User: A tyrosine sits on a loop amid the mostly helical site of this target, an HTH araC/xylS-type domain-containing protein from Bacteroidota.

Target: MGQVIHIDDADSNKHANRIQLFESIYKNLEMGYSPENLEYTSFCFQYFLASIQYQTQFRESNRIQVDNIIQDIIIFMKDNLENNINLDDISAHFSYSKSHLINLFKQKTSYPPMVYYNQLRMQRACSYLQFTLLKIKEIAFKLHFYDPFHFSKAFTREMKMSPQEYRKKYQK

Starting minibinder: MPKTKKELRKEHRKRFKKNYPETYRYAKSLKKQIKKNKNLSPSTKKKYLRGIKLGLRLAQGAPAGGELTKEEFKKEVKKL

Modelled complex:
Amino acid sequence: MGQVIHIDDADSNKHANRIQLFESIYKNLEMGYSPENLEYTSFCFQYFLASIQYQTQFRESNRIQVDNIIQDIIIFMKDNLENNINLDDISAHFSYSKSHLINLFKQKTSYPPMVYYNQLRMQRACSYLQFTLLKIKEIAFKLHFYDPFHFSKAFTREMKMSPQEYRKKYQK
Amino acid sequence: MPKTKKELRKEHRKRFKKNYPETYRYAKSLKKQIKKNKNLSPSTKKKYLRGIKLGLRLAQGAPAGGELTKEEFKKEVKKL
């Protein structure tokens, strides 16, 4: 599981820590190169190396920036579940080529953008079935399916039961 | 003839490599990784490589040998 960490905050804290670390090494070595002082220096230097390795391999700016962009794309999808957007709409909104958008989104979410968007539409459909009295036809219309048959078919494929069965089982 | 500063640093580096081979190898490997990293800006690469170099100088005896004065060290450490 990845953790989102803002690069600017991490860099600022690590800069101050690195200064203190190197200052302590210098002070110890001014007193001499005893085995204890050299061991201390080696451990401190290893900590510095590990902090740099973490920055270069696991907390790169691209990873943090990618996480932010993916969150923005998902928010845009959620705000437009009833507006029938397509890949061109997302591509234009974020100023990415379609191929770049697909690759970037798949890398982080494991799904192509339009597959993910359709899953969100099905989740919205589940909410309508569970918490409202909207007819299947009305739900299909709100989510911009061609007709209730296509909606029911897509819903059944994703949820492994019909919209009517879902409502019967889960309606609040 | 007395040894130059350069010859003394070479001797100190050999001693560190002998006594702390995994730390030395880690520093060497990380320098290679940083140089090849396409996601780091040139200024970030320079900062990291400078820090690794400073760490090696300290580990290799520069303070006690006069090879890095306190004033020089203070200037270098602020570049991290």
């Amino acid at each position: 599981m990845g953790q989102v960490i803002h690069i600017d905050d991490a860099d600022s804290n690590k800069h101050a820590n690195r200064i203190q670390l190197f200052e302590s090494i210098y002070k110890n070595l001014e007193m001499g190169y005893s085995p204890e002082n050299l061991e201390y220096t080696s451990f401190c230097f290893q900590y510095f190396l590990a902090s740099i390795q973490y920055q270069t391999q696991f907390r790169e700016s691209n990873r943090i920036q990618v996480d932010n962009i993916i969150q923005d794309i998902i928010i845009f999808m959620k705000d437009n579940l009833e507006n029938n957007i397509n890949l061109d709409d997302i591509s234009a909104h974020f100023s990415y080529s379609k191929s770049h958008l697909i690759n970037l989104f798949k890398q982080k979410t494991s799904y192509p953008p339009m597959v993910y968007y359709n899953q969100l539409r099905m989740q919205r459909a589940c909410s309508y079935l569970q918490f409202t009295l909207l007819k299947i036809k009305e739900i299909a219309f709100k989510l911009h399916f061609y007709d209730p048959f296509h909606f029911s078919k897509a819903f059944t494929r994703e949820m492994k039961m019909s919209p009517q069965e879902y409502r019967k089982k889960y309606q609040k | 003839m007395p040894k130059t500063k350069k010859e003394l640093r070479k001797e100190h580096r050999k001693r560190f490599k002998k006594n702390y081979p995994e730390t030395y190898r880690y520093a060497k490997s990380l320098k290679k990784q940083i140089k090849k990293n396409k996601n780091l800006s040139p200024s970030t690469k320079k900062k990291y490589l400078r820090g690794i170099k400073l760490g090696l100088r300290l580990a290799q005896g520069a303070p006690a040998g006069g090879e890095l004065t306190k004033e020089e060290f203070k200037k270098e450490v602020k570049k991290l």

How does the binder sit on it?

Expert: All structures and outcomes here are computed, with no experimental check. The binder's helix 2 lies along target F45, L49 and Q53, helices 3 and 4 meet target F22, and the loop between them reaches that tyrosine, Y33.

User: Binder L54, in helix 3, rests on target F22. Is L54F an improvement?

Expert: No, predicted binding is neither better nor worse. The ring also rests on F22, apparently doing the leucine's job, so the starting design remains the current lead.

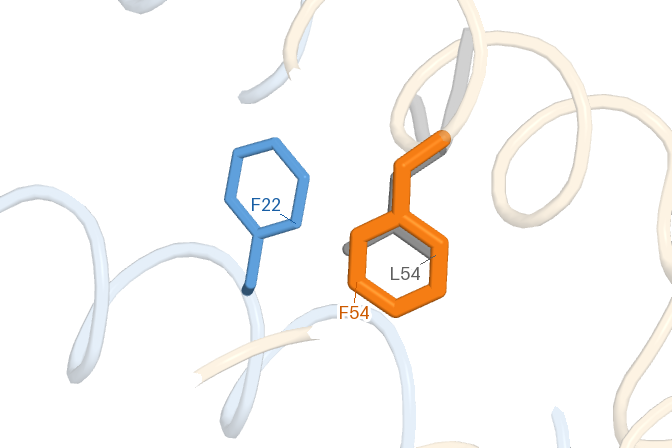
L54F beside target F22, with the old side chain gray, the new one orange and target residues blue. Dashes in these pictures mark polar contacts in a single prediction; the discussion ignores those that don't recur across predictions.

User: Binder L30, in helix 2, touches target L49, I52 and Q53. How does L30V compare?

Expert: It probably outperforms the start, and becomes the current lead. Valine keeps those partners, while binder Y26 gains target Q46 and binder I52 gains target I52. A shorter side chain may let its neighbors settle closer.

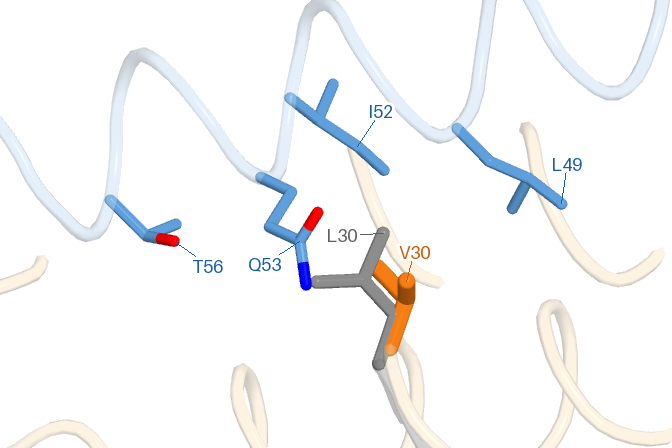
L30V with target L49, I52, Q53 and T56.

User: Binder P63, in a loop, lies against target Y26. P63I: keep or toss?

Expert: Keep; predicted binding improves, making this the current lead. Isoleucine also reaches target L29, E30 and Y33, and its backbone hydrogen-bonds to Y33. The branched hydrophobic side chain likely covers this patch better than proline.

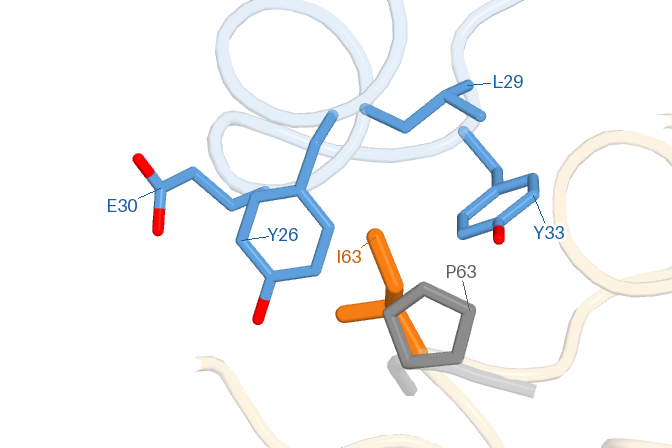
P63I with target Y26, L29, E30 and Y33.

User: Binder Y48, in helix 3, touches target I52 and T56 and hydrogen-bonds to Q55. What is expected of Y48F together with I63Y, which replaces that new isoleucine?

Expert: The mutant is likely to lose binding, so it is dropped. F48 loses the hydrogen bond and target T56, while Y63 loses target L29 and the bond to Y33. Either mutation could be responsible.

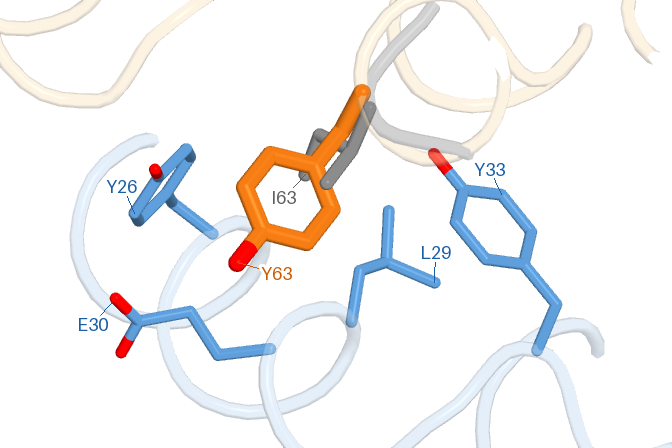
I63Y with target Y26, L29, E30 and Y33, the old binder overlaid on the new pose.

User: Binder G51, in helix 3, only grazes target F22, F45 and F48. Does G51R strengthen or weaken binding?

Expert: It is predicted to weaken it greatly, and is discarded. No reliable bound arrangement emerges. A long, charged side chain plausibly cannot fit among these aromatic rings.

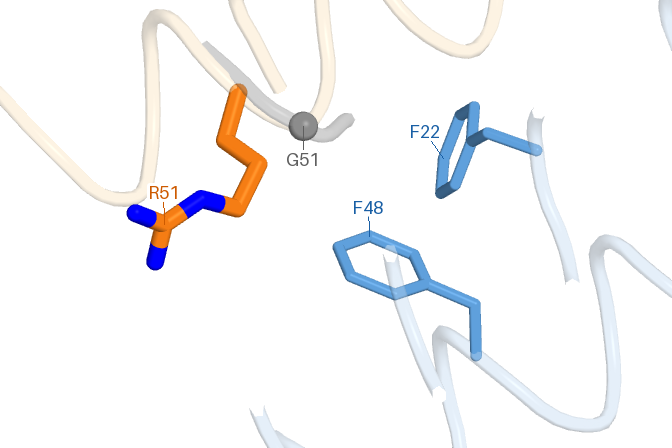
G51R with target F22 and F48, the mutant overlaid on the earlier pose.

User: Binder Y26, in helix 2, touches target Q46 and L49 and hydrogen-bonds to Q53 and the A50 backbone. Binder I52, in helix 3, meets target L49 and I52. Is Y26W with I52F an improvement?

Expert: No, it is a large predicted regression, and neither is kept. The mutant's placement is uncertain. Both side chains grow near target L49, so crowding is plausible, but neither can be singled out.

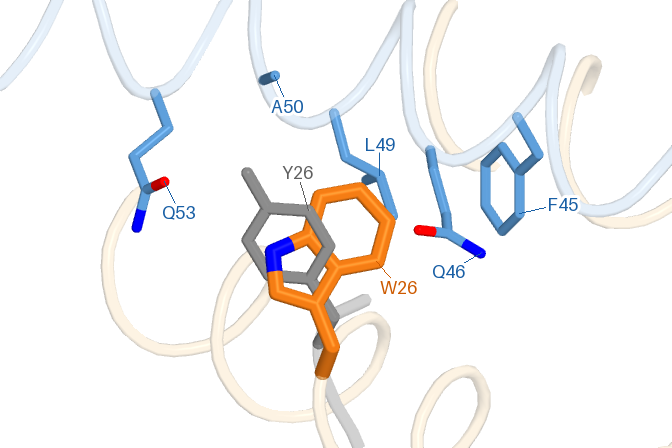
Y26W with target F45, Q46, L49, A50 and Q53, the mutant overlaid on the earlier pose.

User: Binder Y48 still meets target I52, Q55 and T56. Binder K70, in helix 4, contacts target Y26 and forms a salt bridge with E30. Evaluate Y48D with K70R.

Expert: The pair probably outperforms the current lead, and replaces it. D48 keeps target I52 and the Q55 hydrogen bond, and adds a salt bridge with R18, while R70 repeats the lysine's contacts. The new charge pairing is a plausible cause, though this mutant cannot separate the mutations.

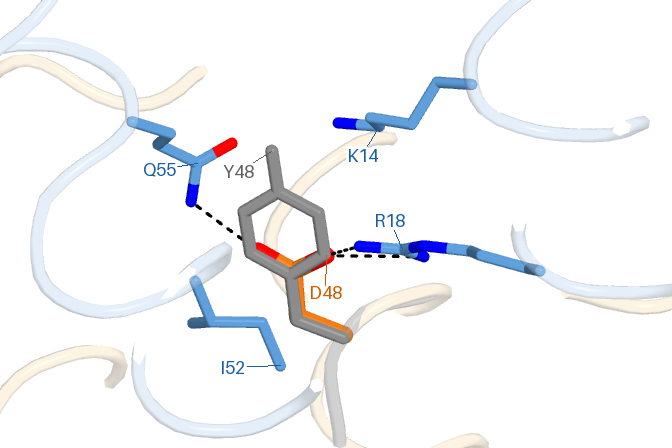
Y48D with target K14, R18, I52 and Q55, the old binder overlaid on the new pose.

User: The binder's terminal L80 leans on target R18 and F22. Keep or toss L80N?

Expert: Toss; modelled binding worsens. Asparagine loses that packing and makes only a backbone hydrogen bond to target H15. A polar amide probably covers F22 poorly.

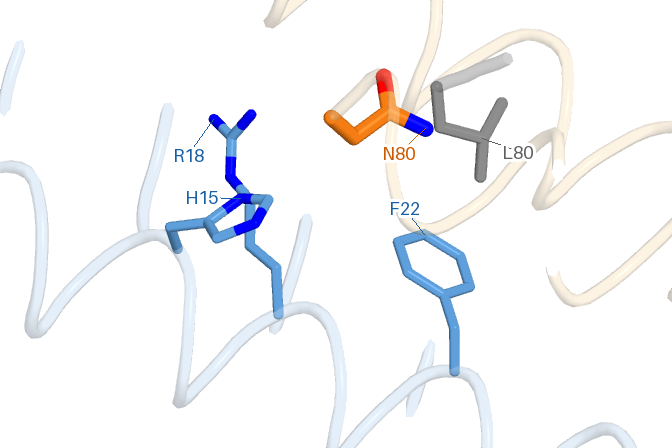
L80N with target H15, R18 and F22.

User: Binder Y26 hydrogen-bonds to target Q53 and the A50 backbone. Should Y26F keep, gain or lose binding?

Expert: It is likely to keep it, leaving the current lead unchanged. The hydrogen bonds disappear, but the ring lies against target Q46, L49, A50 and Q53, suggesting that packing matters more than the hydroxyl.

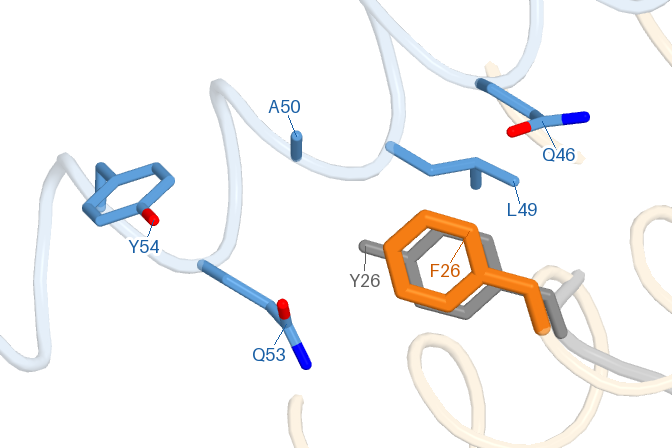
Y26F with target Q46, L49, A50, Q53 and Y54.

User: Binder T23, in helix 2, hydrogen-bonds to target S42 and Q46 and touches F45. Does T23L strengthen or weaken binding?

Expert: Neither; predicted binding stays about the same, so T23 stays. Leucine touches the same residues, while binder Y20 and Y26 lose some packing. Hydrophobic contact may offset the lost bonds.

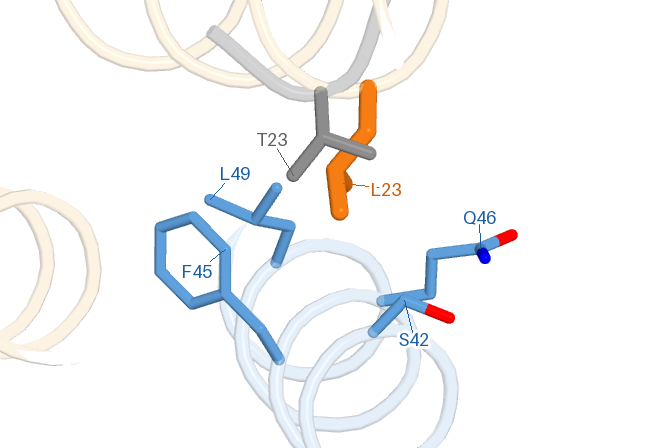
T23L with target S42, F45, Q46 and L49.

User: Binder A27, in helix 2, sits against target F45 and L49, and binder K47, in helix 3, brushes target D11 and R18. Is A27F with K47L an improvement?

Expert: No, it is a large predicted regression, and is dropped. F27 keeps the alanine's partners and L47 hardly reaches the target, but binder T23, Q33 and I52 lose contacts. The ring may wedge the helices apart, though K47L could contribute.

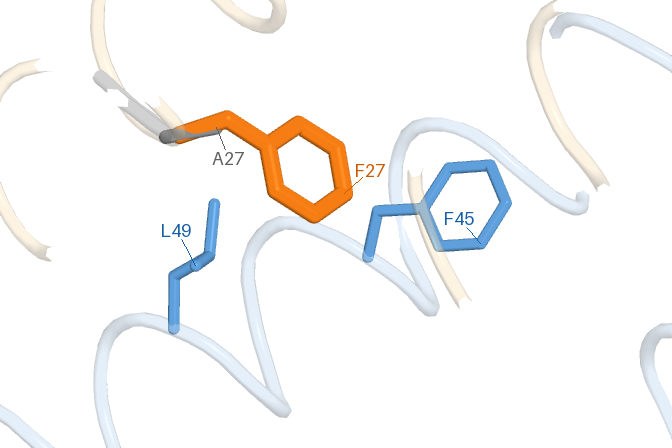
A27F with target F45 and L49, the old binder overlaid on the new pose.

User: Binder Y20, in a loop, covers target L38, E39 and S42 and hydrogen-bonds to the E39 backbone. How does Y20M compare?

Expert: It probably underperforms the current lead, so Y20 stays. Methionine makes no lasting target contact, perhaps because it lacks the rigid ring and hydroxyl that hold this edge.

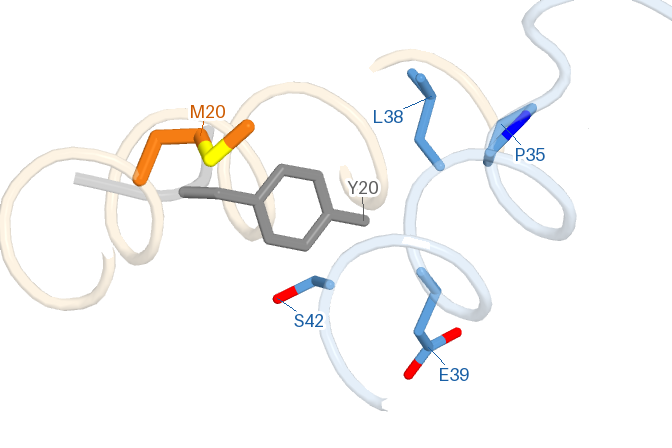
Y20M with target P35, L38, E39 and S42.

User: Binder L56, in helix 3, touches target F45. Keep or toss L56I?

Expert: Either; predicted binding is essentially unaffected, and L56 stays. Isoleucine also meets F45, which seems to accept either hydrophobic shape.

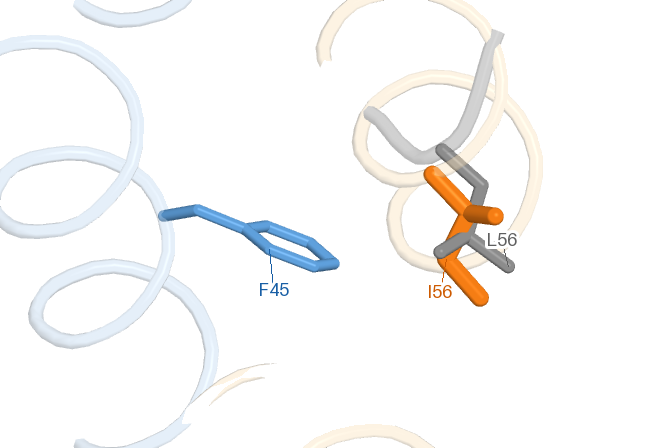
L56I with target F45.

User: Binder S41, in a loop, skims target S91 and S95 to S97. Binder G55, in helix 3, grazes target F22 and F45. What is expected of S41N with G55Y?

Expert: The mutant is likely to lose a great deal of binding, and is discarded. N41 hydrogen-bonds to target S91, S95 and Y96, and Y55 reaches target F22, I25, T41, S42 and F45. Yet binder T23, Y26 and L56 lose packing. The tyrosine may disturb the central fit despite its new contacts, but its effect is not isolated.

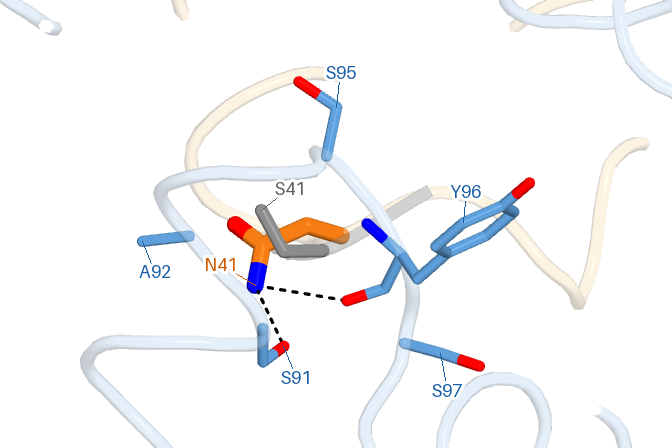
S41N with target S91, A92, S95, Y96 and S97.

User: Binder I63 now lies on target Y26, L29 and Y33. Does I63G strengthen or weaken binding?

Expert: It is predicted to weaken it, so I63 stays. Glycine retains only the backbone bond to target Y33, and binder L58 loses target F22. The isoleucine's value probably lies in its side chain.

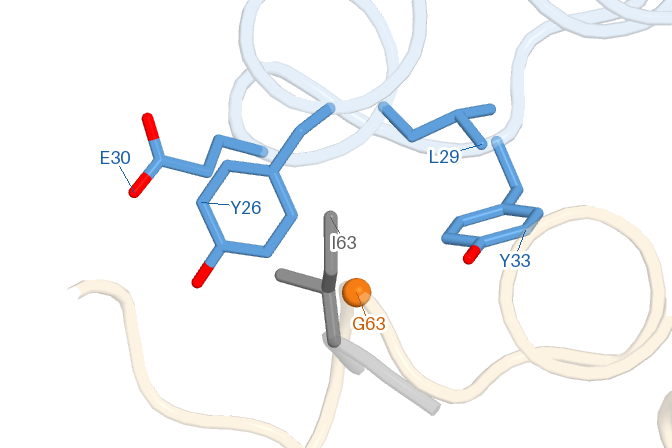
I63G with target Y26, L29, E30 and Y33.

User: Binder Q33, in helix 2, hydrogen-bonds to target Q53, and binder R70 contacts target Y26 and E30. Is Q33E with R70K an improvement?

Expert: No, predicted binding is about level, and the current lead stands. E33 keeps the Q53 bond. K70 still meets target Y26 but lacks the E30 salt bridge, which therefore seems dispensable.

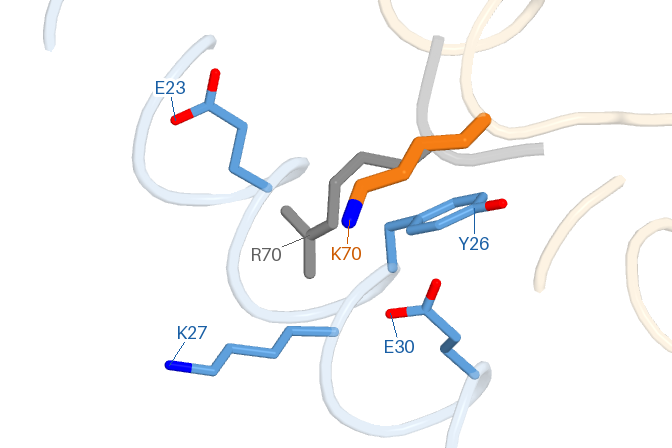
R70K with target E23, Y26, K27 and E30.

User: How does Q33E alone compare, again replacing the glutamine bonded to target Q53?

Expert: It probably matches the current lead, and is not adopted. Glutamate bonds to target Q53 and Q57 without evident benefit. This suggests that R70K is also neutral, and that Y48D likely drives the earlier gain.

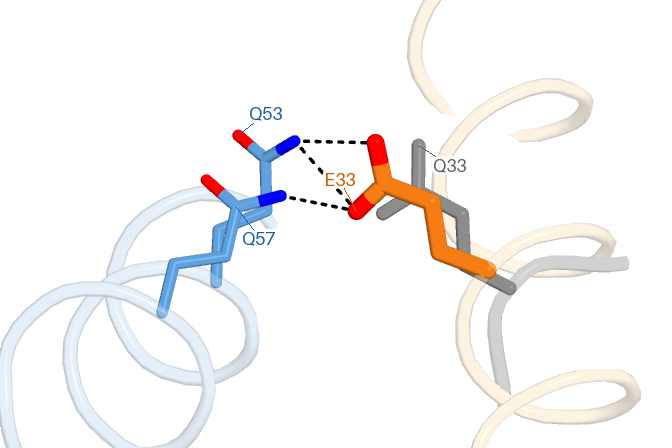
Q33E with target Q53 and Q57.

User: Which design is best overall?

Expert: The one carrying L30V, Y48D, P63I and K70R, predicted to bind far better than the start.

Final binder: MPKTKKELRKEHRKRFKKNYPETYRYAKSVKKQIKKNKNLSPSTKKKDLRGIKLGLRLAQGAIAGGELTREEFKKEVKKL

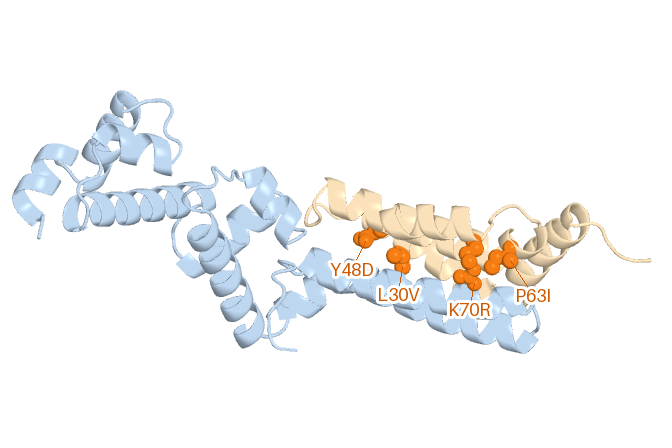
The final complex, with the target pale blue, the binder pale orange and side chains that differ from the start as orange spheres.

User: What does this target want from a binder?

Expert: The predictions favor closely fitted hydrophobic packing with selected polar contacts. On the binder, that means valine at 30 against target L49 and I52, isoleucine at 63 against target Y26, L29 and Y33, and leucine at 80 against target R18 and F22. They also favor tyrosine at 20 beside target E39, tyrosine or phenylalanine at 26, and probably aspartate at 48 facing target R18. Binder positions 23, 33, 54, 56 and 70 tolerate the alternatives tried.

They argue against removing the packing at binder 20, 63 or 80, and against arginine at 51, facing the target's aromatic rings. Larger rings at binder 26, 27, 52 and 55 also look risky, though each appears only in a paired mutant.